# Side-chain choices in an antibody against a bacterial nucleotidyl transferase domain protein

The target was a bacterial polymerase nucleotidyl transferase domain-containing protein, possibly just one domain of it. Its binding site spanned helices, strands and loops, mixing hydrophobic side chains with charges of both signs.

Target sequence: MNIEELKPQIIERLKFLQPDKIILFGSYAYGTPTKESDIDLFLIKNSNIENIRELKVQAKLKLRDLISKYKIGFDILISSEDFVNSREDYFYKIDILQNGKVIYE

Starting antibody Fv: VH: QITLKESGPTLVKPTQTLTLTCTFSGFSLSTPDVRVSWIRQPPGKALEWLASIDYKDGKYNNPSLKSRLTVTKDTSKNQVVLTMTNMDPVDTATYYCARLLYDYRLYLKFDIWGQGTLVTVSS VL: DIQMTQSPSSLSTSVGDRVTITCRASQDIDDELAWYQQKPGKAPKLLIYAADTLESGVASRFSGSGSGTDFTFTISSLQPEDVATYFCQQFFSSPWTFGQGTKLEIK

The two are predicted to dock like this:
Amino acid sequence: MNIEELKPQIIERLKFLQPDKIILFGSYAYGTPTKESDIDLFLIKNSNIENIRELKVQAKLKLRDLISKYKIGFDILISSEDFVNSREDYFYKIDILQNGKVIYE
Amino acid sequence: QITLKESGPTLVKPTQTLTLTCTFSGFSLSTPDVRVSWIRQPPGKALEWLASIDYKDGKYNNPSLKSRLTVTKDTSKNQVVLTMTNMDPVDTATYYCARLLYDYRLYLKFDIWGQGTLVTVSS
Amino acid sequence: DIQMTQSPSSLSTSVGDRVTITCRASQDIDDELAWYQQKPGKAPKLLIYAADTLESGVASRFSGSGSGTDFTFTISSLQPEDVATYFCQQFFSSPWTFGQGTKLEIK
């Protein structure tokens, strides 16, 4: 599976959420992905995030054809930029902000 | 130590407006990961979420009660205020305030609750 | 609104027994489910969130599992202090809704 071929297809399907950024993280961004590795995506959305859980479900539904076609899973996180910048966790400072790959903005 | 405490009248008459104050300490309503929420429990019945407020004055109301509820905050006092209009005997319940918190995975939890205050609505 | 249905409504069992309580959502809620303990006259206490994540400071005998519509809460070995009412609650869609509860008693 070539992640570079998937990036445009992911972006096309997720634009309906009007994200401010899409960040690729985890093994597909800076590790060694396996057949069982999910594609990890962090969506920055600064407005209209009243129900993040429903937005996550809508995102997964839009990606369903890619899941079926390529036999891969997606992990999707959505938050405001303020949330990400307010966190002191290694995950947010390093995995997302330092090492994450912005694929859409 | 994180605490929340509800205060306000314990008896109101039908049609009156209820005003309850949640005073909290040990955290501030100043970051995107925290909200303060109001939840009620009629005697012997299920809990019902009423409203939440976030650090940017974002307000989240139960649609079934939307026209009756106002939630506001006073950040200088660490207080959140619930106002509920047109009280009826069916609104008799214990009213709780609770901290709503996102964990690092962005899952929500009501992790800390106040002791609650019983509000009785009767003539 | 998403309705949360608990089973059983009440349960009487012995100290040391394994306790299982179920919660069913009226639609798929992924893993956005919490479990609370409530003793008479007290506020609810969070035990589990995200279906299976044990809250900090909560005893390890409590656990949760499930996803989608069917969820299970388990006490591996019942203790006397576990006499309470237990509620599930969903965080998937507003308004966030609670189950009616399961009253747990000791024989």
């Amino acid at each position: 599976m070539n992640i570079e071929e998937l990036k445009p297809q992911i972006i096309e399907r997720l634009k309906f959420l009007q994200p401010d950024k899409i960040i690729l993280f985890g093994s597909y961004a800076y590790g060694t992905p396996t057949k069982e590795s999910d594609i990890d995506l962090f969506l920055i959305k600064n407005s209209n995030i009243e129900n993040i859980r429903e937005l996550k479900v809508q995102a997964k539904l839009k990606l369903r054809d890619l899941i079926s076609k390529y036999k891969i899973g997606f992990d999707i996180l959505i938050s405001s930029e303020d949330f990400v910048n307010s966190r002191e966790d290694y995950f947010y400072k390093i995995d997302i902000l330092q090492n994450g790959k912005v694929i859409y903005e | 130590q994180i605490t929340l405490k509800e205060s306000g009248p314990t008896l109101v008459k039908p049609t009156q407006t209820l005003t309850l104050t949640c005073t909290f300490s040990g955290f501030s309503l100043s970051t995107p990961d925290v909200r303060v929420s109001w939840i009620r429990q009629p005697p012997g019945k299920a809990l019902e979420w009423l409203a939440s407020i976030d650090y940017k004055d974002g307000k989240y109301n139960n649609p079934s009660l939307k026209s009756r509820l106002t939630v506001t905050k006073d950040t200088s006092k660490n207080q959140v205020v619930l106002t509920m209009t047109n009280m009826d005997p069916v609104d008799t319940a214990t009213y709780y305030c609770a901290r709503l918190l996102y964990d690092y995975r962005l899952y929500l939890k009501f992790d800390i609750w106040g002791q609650g205050t019983l509000v009785t609505v009767s003539s | 609104d998403i309705q949360m249905t608990q089973s059983p409504s009440s349960l009487s069992t012995s100290v040391g027994d394994r306790v299982t309580i179920t919660c069913r959502a009226s639609q798929d809620i992924d893993d956005e489910l919490a479990w609370y303990q409530q003793k008479p006259g007290k506020a609810p206490k969070l035990l589990i969130y995200a279906a299976d994540t044990l809250e900090s400071g909560v005893a390890s005998r409590f656990s949760g599992s499930g996803s989608g519509t069917d969820f299970t809460f388990t006490i591996s070995s019942l203790q006397p202090e576990d006499v309470a009412t237990y509620f599930c609650q969903q965080f998937f869609s507003s308004p966030w809704t609670f189950g009616q509860g399961t009253k747990l008693e000791i024989k």

Numbering runs sequentially along each chain, without an antibody numbering scheme. Antibody residues are marked heavy or light, and H1 to H3 and L1 to L3 denote their binding loops. Each mutant was made from, and compared with, the best design so far, called the template. All structures and binding outcomes were computer predictions, with nothing measured at the bench.

## 1. Heavy L106G

The predicted effect on affinity of L to G at heavy position 106 was severely detrimental. This H3 leucine had nestled against target F42, L77, S79 and F83 and made a backbone hydrogen bond with target R53. The glycine mutant could not be placed reliably on the target, probably because it gave up hydrophobic packing and loosened the loop.

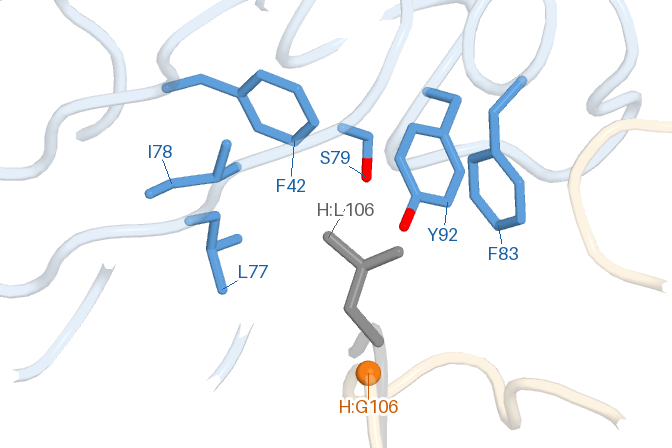
Heavy L106G, with the old side chain in gray, the new residue in orange and target residues, including F42, L77 and F83, in blue. These views use one predicted model apiece and draw its polar contacts as dashes; the discussion ignores those that don't recur across predictions.

## 2. Heavy L106Q

The mutant with L to Q at heavy position 106 was expected to bind more weakly than the template. Glutamine still touched target F83 and hydrogen-bonded to the backbone of target I78, but leucine's other contacts disappeared. Contacts elsewhere were both gained and lost. A new hydrogen bond apparently could not repay the cost of putting an amide in a largely nonpolar patch.

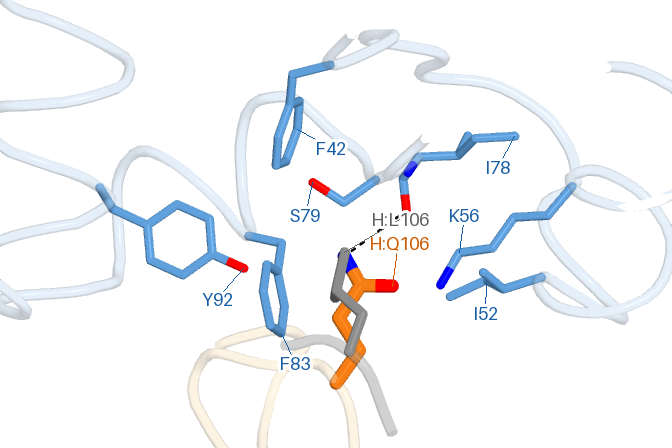
Heavy L106Q beside target F42, I78, S79 and F83.

## 3. Heavy Y104F and L108D, light F92M

Together, Y to F at heavy position 104, L to D at heavy 108 and F to M at light 92 were predicted to destabilize the complex greatly. Heavy Y104 had made a backbone hydrogen bond with target Y92, light F92 had lain against target R53, E54 and V57, and heavy L108 had lacked a steady partner. No dependable binding geometry emerged, and no single mutation could be blamed.

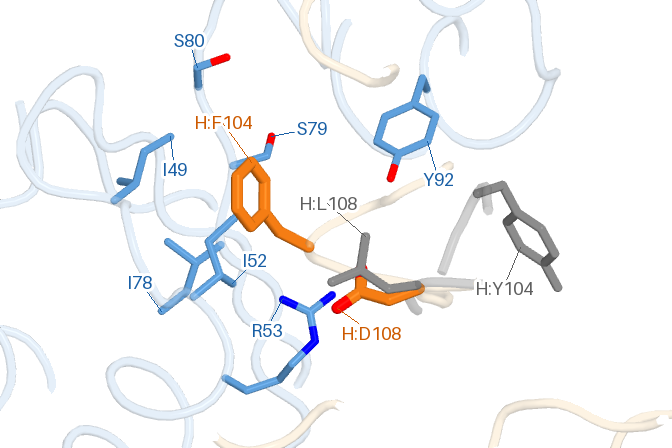
Heavy Y104F and L108D, overlaid on the template's pose, near target I49, R53 and Y92.

## 4. Heavy Y60N and Y107W, light D30W

The computed effect on affinity of Y to N at heavy position 60, Y to W at heavy 107 and D to W at light 30 was detrimental. Heavy N60 lost the tyrosine's packing against target E50, while heavy W107, like its predecessor, only grazed the target. Light W30 found new contacts with target V57 and L61, but heavy P32 and Y55 lost interactions with target D82. The losses seemingly outweighed the gains.

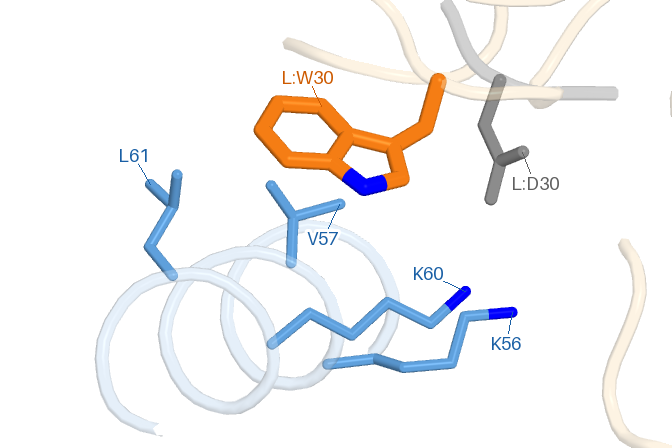
Light D30W beside target K56, V57, K60 and L61.

## 5. Heavy R35Q

The mutant with R to Q at heavy position 35 was expected to bind more strongly, and it became the template. Neither residue touched the target steadily, so direct contacts did not explain the gain. Elsewhere, heavy Y104 reached target F91 and heavy Y102 left target I52. Removing a long, charged side chain may have let H3 settle differently.

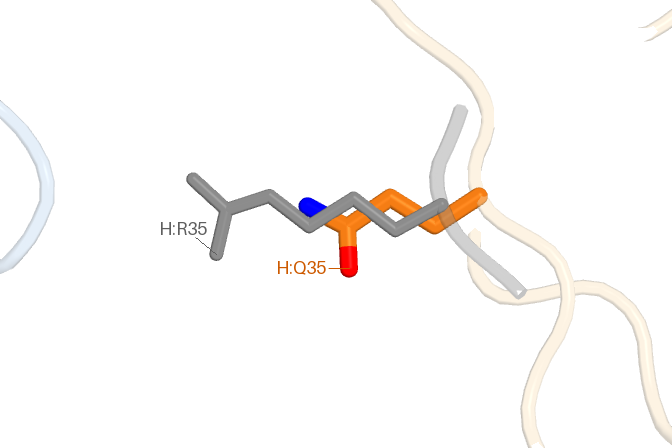
Heavy R35Q, with no target residue near enough to draw.

## 6. Light E32Q

Changing E to Q at light position 32 was predicted to destabilize the complex. Glutamine still rested against target R53 but could not keep glutamate's salt bridge to it. Heavy Y104 and L106 also lost some packing, although light S94 gained hydrogen bonds. Since glutamate and glutamine are nearly the same size, the missing charge was the likeliest cause.

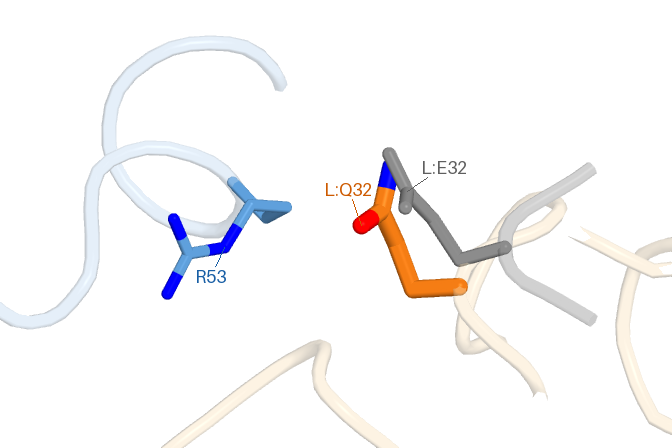
Light E32Q beside target R53.

## 7. Heavy D103R and L108H, light F91M

The modelled effect on affinity of D to R at heavy position 103, L to H at heavy 108 and F to M at light 91 was strongly detrimental. In the template, heavy D103 had brushed target F83 and R87, while heavy L108 and light F91 had met target R53 through packing and a backbone hydrogen bond, respectively. The mutant had no convincing docked arrangement. Repulsion between the new arginine and target R87 was one possibility, not tested separately.

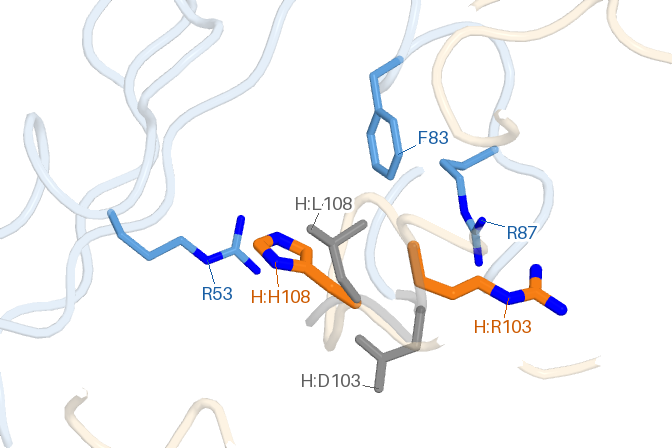
Heavy D103R and L108H, overlaid on the template's pose, near target R53, F83 and R87.

## 8. Heavy P32G

The mutant with P to G at heavy position 32 was expected to bind far more weakly than the template. Proline had fitted against D82, F83 and S86 on a target helix, whereas glycine hardly reached F83. The antibody shifted, and heavy D33 lost its salt bridge to target R87. Proline's rigid ring probably both supplied packing surface and held its neighbour in place.

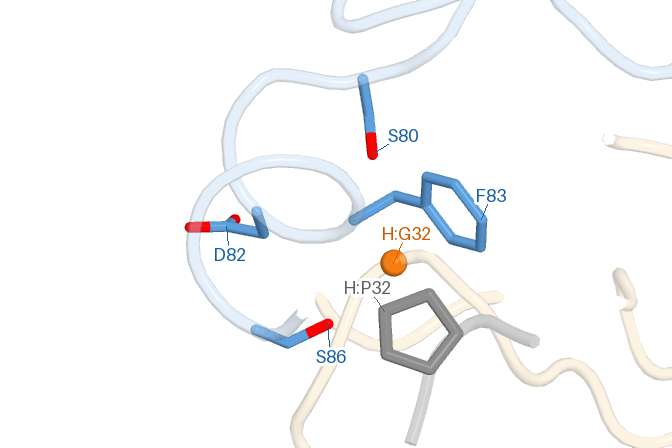
Heavy P32G beside target S80, D82, F83 and S86.

## 9. Heavy D33E

Changing D to E at heavy position 33 was predicted to destabilize the complex severely. Aspartate had touched target F83 and paired with target R87, but with glutamate the complex could not be modelled with confidence. The charge was the same, which suggested that this part of H1 could not accommodate even one extra methylene group.

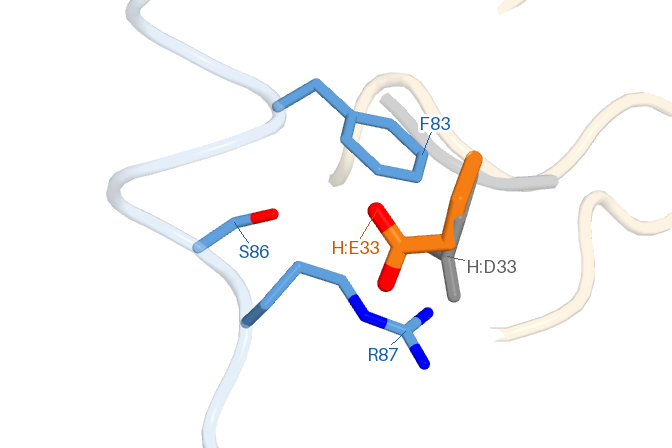
Heavy D33E, overlaid on the template's pose, near target F83, S86 and R87.

## 10. Heavy Y102Q

The predicted effect on affinity of Y to Q at heavy position 102 was highly beneficial, and the mutation joined heavy Q35 in the template. Both side chains leaned on target F83, and the only contact change was the loss of packing between heavy Y104 and target F91. The contacts therefore left the gain unexplained, though a slimmer side chain may have eased crowding in H3.

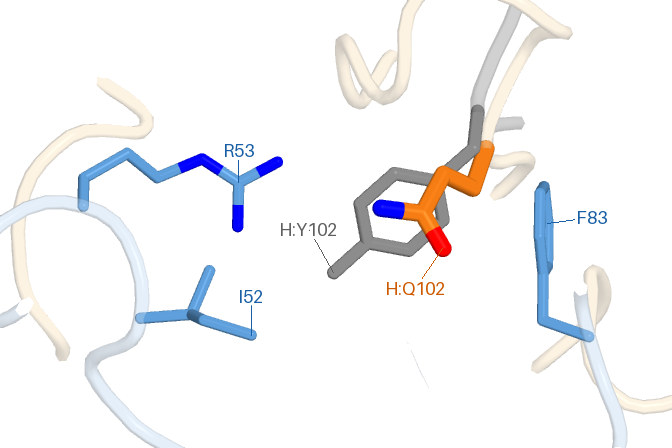
Heavy Y102Q beside target I52, R53 and F83.

## 11. Heavy Y60R and L106Y, light S93A

The mutant with Y to R at heavy position 60, L to Y at heavy 106 and S to A at light 93 was expected to bind far more weakly than the template. Heavy Y60 had rested on target E50, heavy L106 had occupied the hydrophobic patch, and light S93 had hydrogen-bonded to target E54. No reliable complex was obtained. Tyrosine may have been too bulky for the patch, but the other mutations could also have contributed.

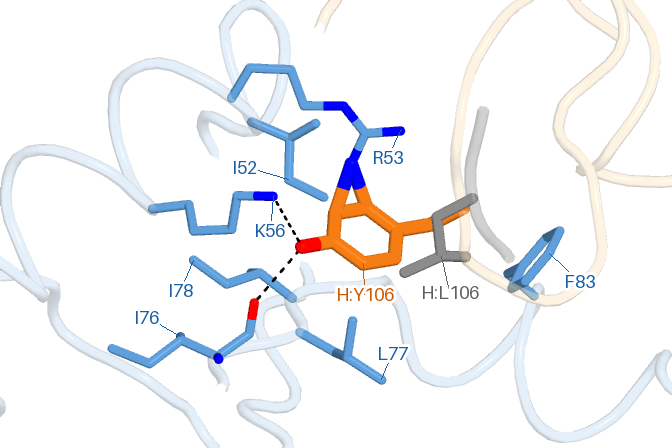
Heavy L106Y among target I52, R53, L77 and F83.

## 12. Heavy T31K

Changing T to K at heavy position 31 left the predicted stability of the complex essentially unchanged, and the template was kept. Neither residue held a steady target contact, although heavy Y55 gained packing against target D82. Unlike the next two positions in H1, this one tolerated a substitution, plausibly because it lay outside the contact surface.

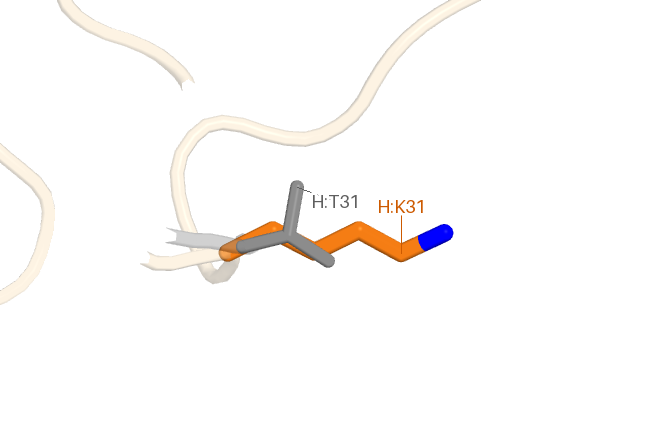
Heavy T31K, with no target residue near enough to draw.

## 13. Heavy G58N

No appreciable effect on affinity was expected from G to N at heavy position 58, so the template stayed the same. This H2 position had no consistent target partner before or after. The loop apparently had room for a small polar side chain but gained nothing from it.

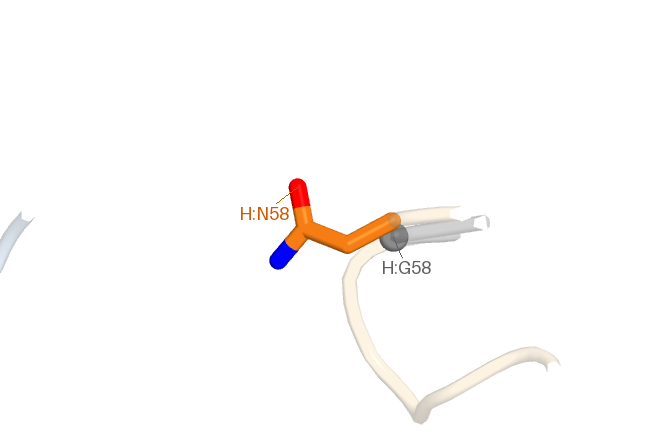
Heavy G58N, with no target residue within drawing range.

## 14. Heavy G58N, light E32D and T53K

The mutant with G to N at heavy position 58, E to D at light 32 and T to K at light 53 was expected to bind more strongly, and all three mutations entered the template. Light D32 kept the salt bridge to target R53 without glutamate's packing, while the other two positions still made no steady target contact.

Elsewhere, heavy R105 formed a salt bridge with target D75, heavy Y60 reached target N48, and heavy Y104 regained target F91. Light F92 withdrew from target R53 and E54, and light S93 lost its hydrogen bond to the latter. Heavy N58 had been neutral alone, which pointed toward the light mutations without singling out either.

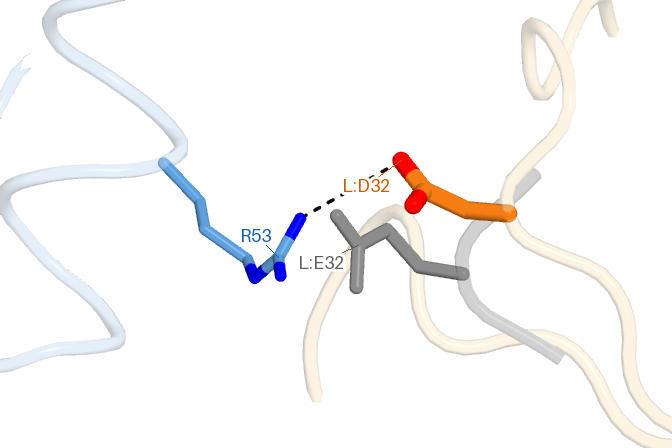
Light E32D beside target R53.

## 15. Heavy Q102L, Y104F and L106G

Combining Q to L at heavy position 102, Y to F at heavy 104 and L to G at heavy 106 was predicted to destabilize the complex greatly. These H3 residues had together engaged target R53, L77, S79, F83, F91 and Y92, and the mutant's placement was uncertain. Glycine at heavy 106 had been very damaging alone in mutant 1 and may have sufficed here, so little could be concluded about the other two.

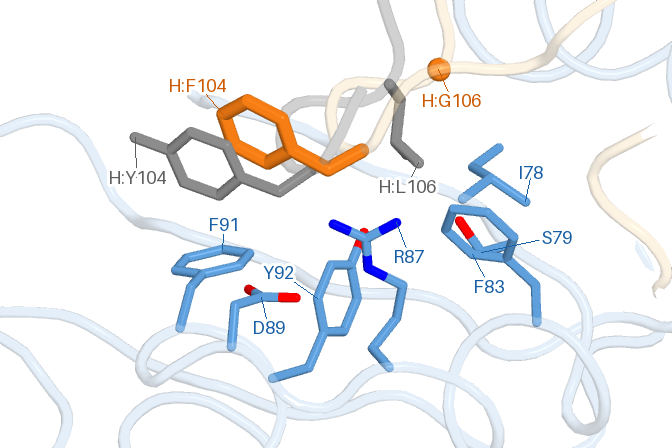
Heavy L106G and Y104F near target S79, F83, F91 and Y92.

## 16. Light F92N

The computed effect on affinity of F to N at light position 92 was strongly detrimental. Phenylalanine had covered target V57, whereas asparagine touched and hydrogen-bonded to target R53. Heavy Y60 also parted from target N48 and E50, and heavy L108 from target I49. The ring's hydrophobic contact may thus have helped to seat both chains.

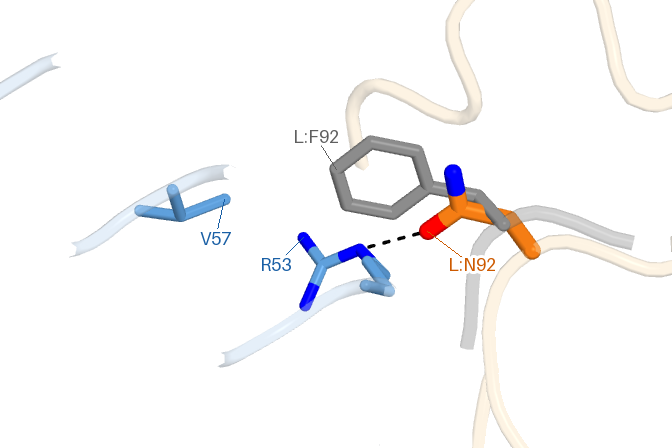
Light F92N beside target R53 and V57.

## 17. Heavy Y60D

The mutant with Y to D at heavy position 60 was expected to bind far more weakly than the template. Tyrosine had lain across target N48 and E50. Aspartate held neither, probably because it was too short and was repelled by the glutamate. Light D32 and F92 gained some packing, but light D30 lost a salt bridge to target K60, light S94 a hydrogen bond to target E50, and heavy L108 its contact with target I49.

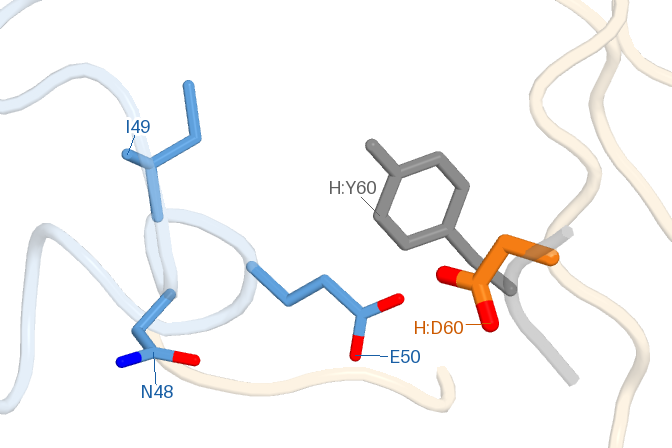
Heavy Y60D beside target N48, I49 and E50.

## 18. Heavy Y55W

Changing Y to W at heavy position 55 was predicted to leave the complex about as stable as before, and the mutation was not carried forward. Tyrosine had donated a hydrogen bond to target D82, while tryptophan pressed against the same residue. One kind of contact appeared to compensate for the other.

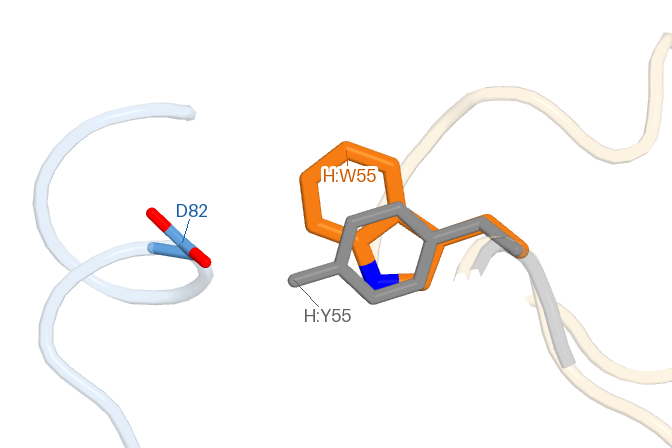
Heavy Y55W beside target D82.

## What the target favored in a binder

Mutant 14 ranked best overall, with a confidently modelled interface and far stronger predicted binding than the start. It carried heavy R35Q, G58N and Y102Q with light E32D and T53K.

Final sequence: VH: QITLKESGPTLVKPTQTLTLTCTFSGFSLSTPDVQVSWIRQPPGKALEWLASIDYKDNKYNNPSLKSRLTVTKDTSKNQVVLTMTNMDPVDTATYYCARLLQDYRLYLKFDIWGQGTLVTVSS VL: DIQMTQSPSSLSTSVGDRVTITCRASQDIDDDLAWYQQKPGKAPKLLIYAADKLESGVASRFSGSGSGTDFTFTISSLQPEDVATYFCQQFFSSPWTFGQGTKLEIK

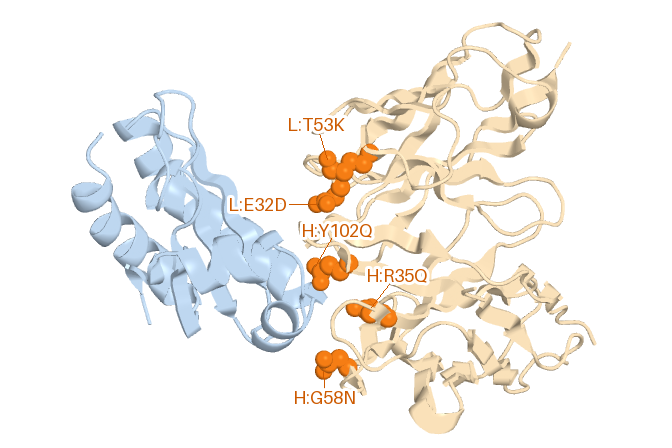
The whole final complex, with the target in pale blue, the antibody in pale orange and side chains that differ from the start as orange spheres.

The predictions favored a closely fitted cluster around target F83: leucine at heavy 106, reaching also to target L77 and S79, rigid proline at heavy 32, and short, acidic aspartate at heavy 33 paired with target R87. They preferred glutamine to tyrosine at heavy 102 and to arginine at heavy 35, for reasons the contacts did not reveal.

Around target R53, they favored a negative charge at light 32, along with aromatic rings at light 92 against target V57 and at heavy 60 against target N48 and E50. Further salt bridges joined heavy K56 to target D82, heavy R105 to target D75 and light D30 to target K60, although none was tested alone. Heavy 31, 55 and 58 each tolerated the one substitution tried.

The predictions argued against glycine at heavy 32 or 106, a longer acid at heavy 33, and a neutral amide at light 32. They also disfavored polar replacements for the packing side chains at heavy 60, heavy 106 and light 92, even where the replacement made a new hydrogen bond.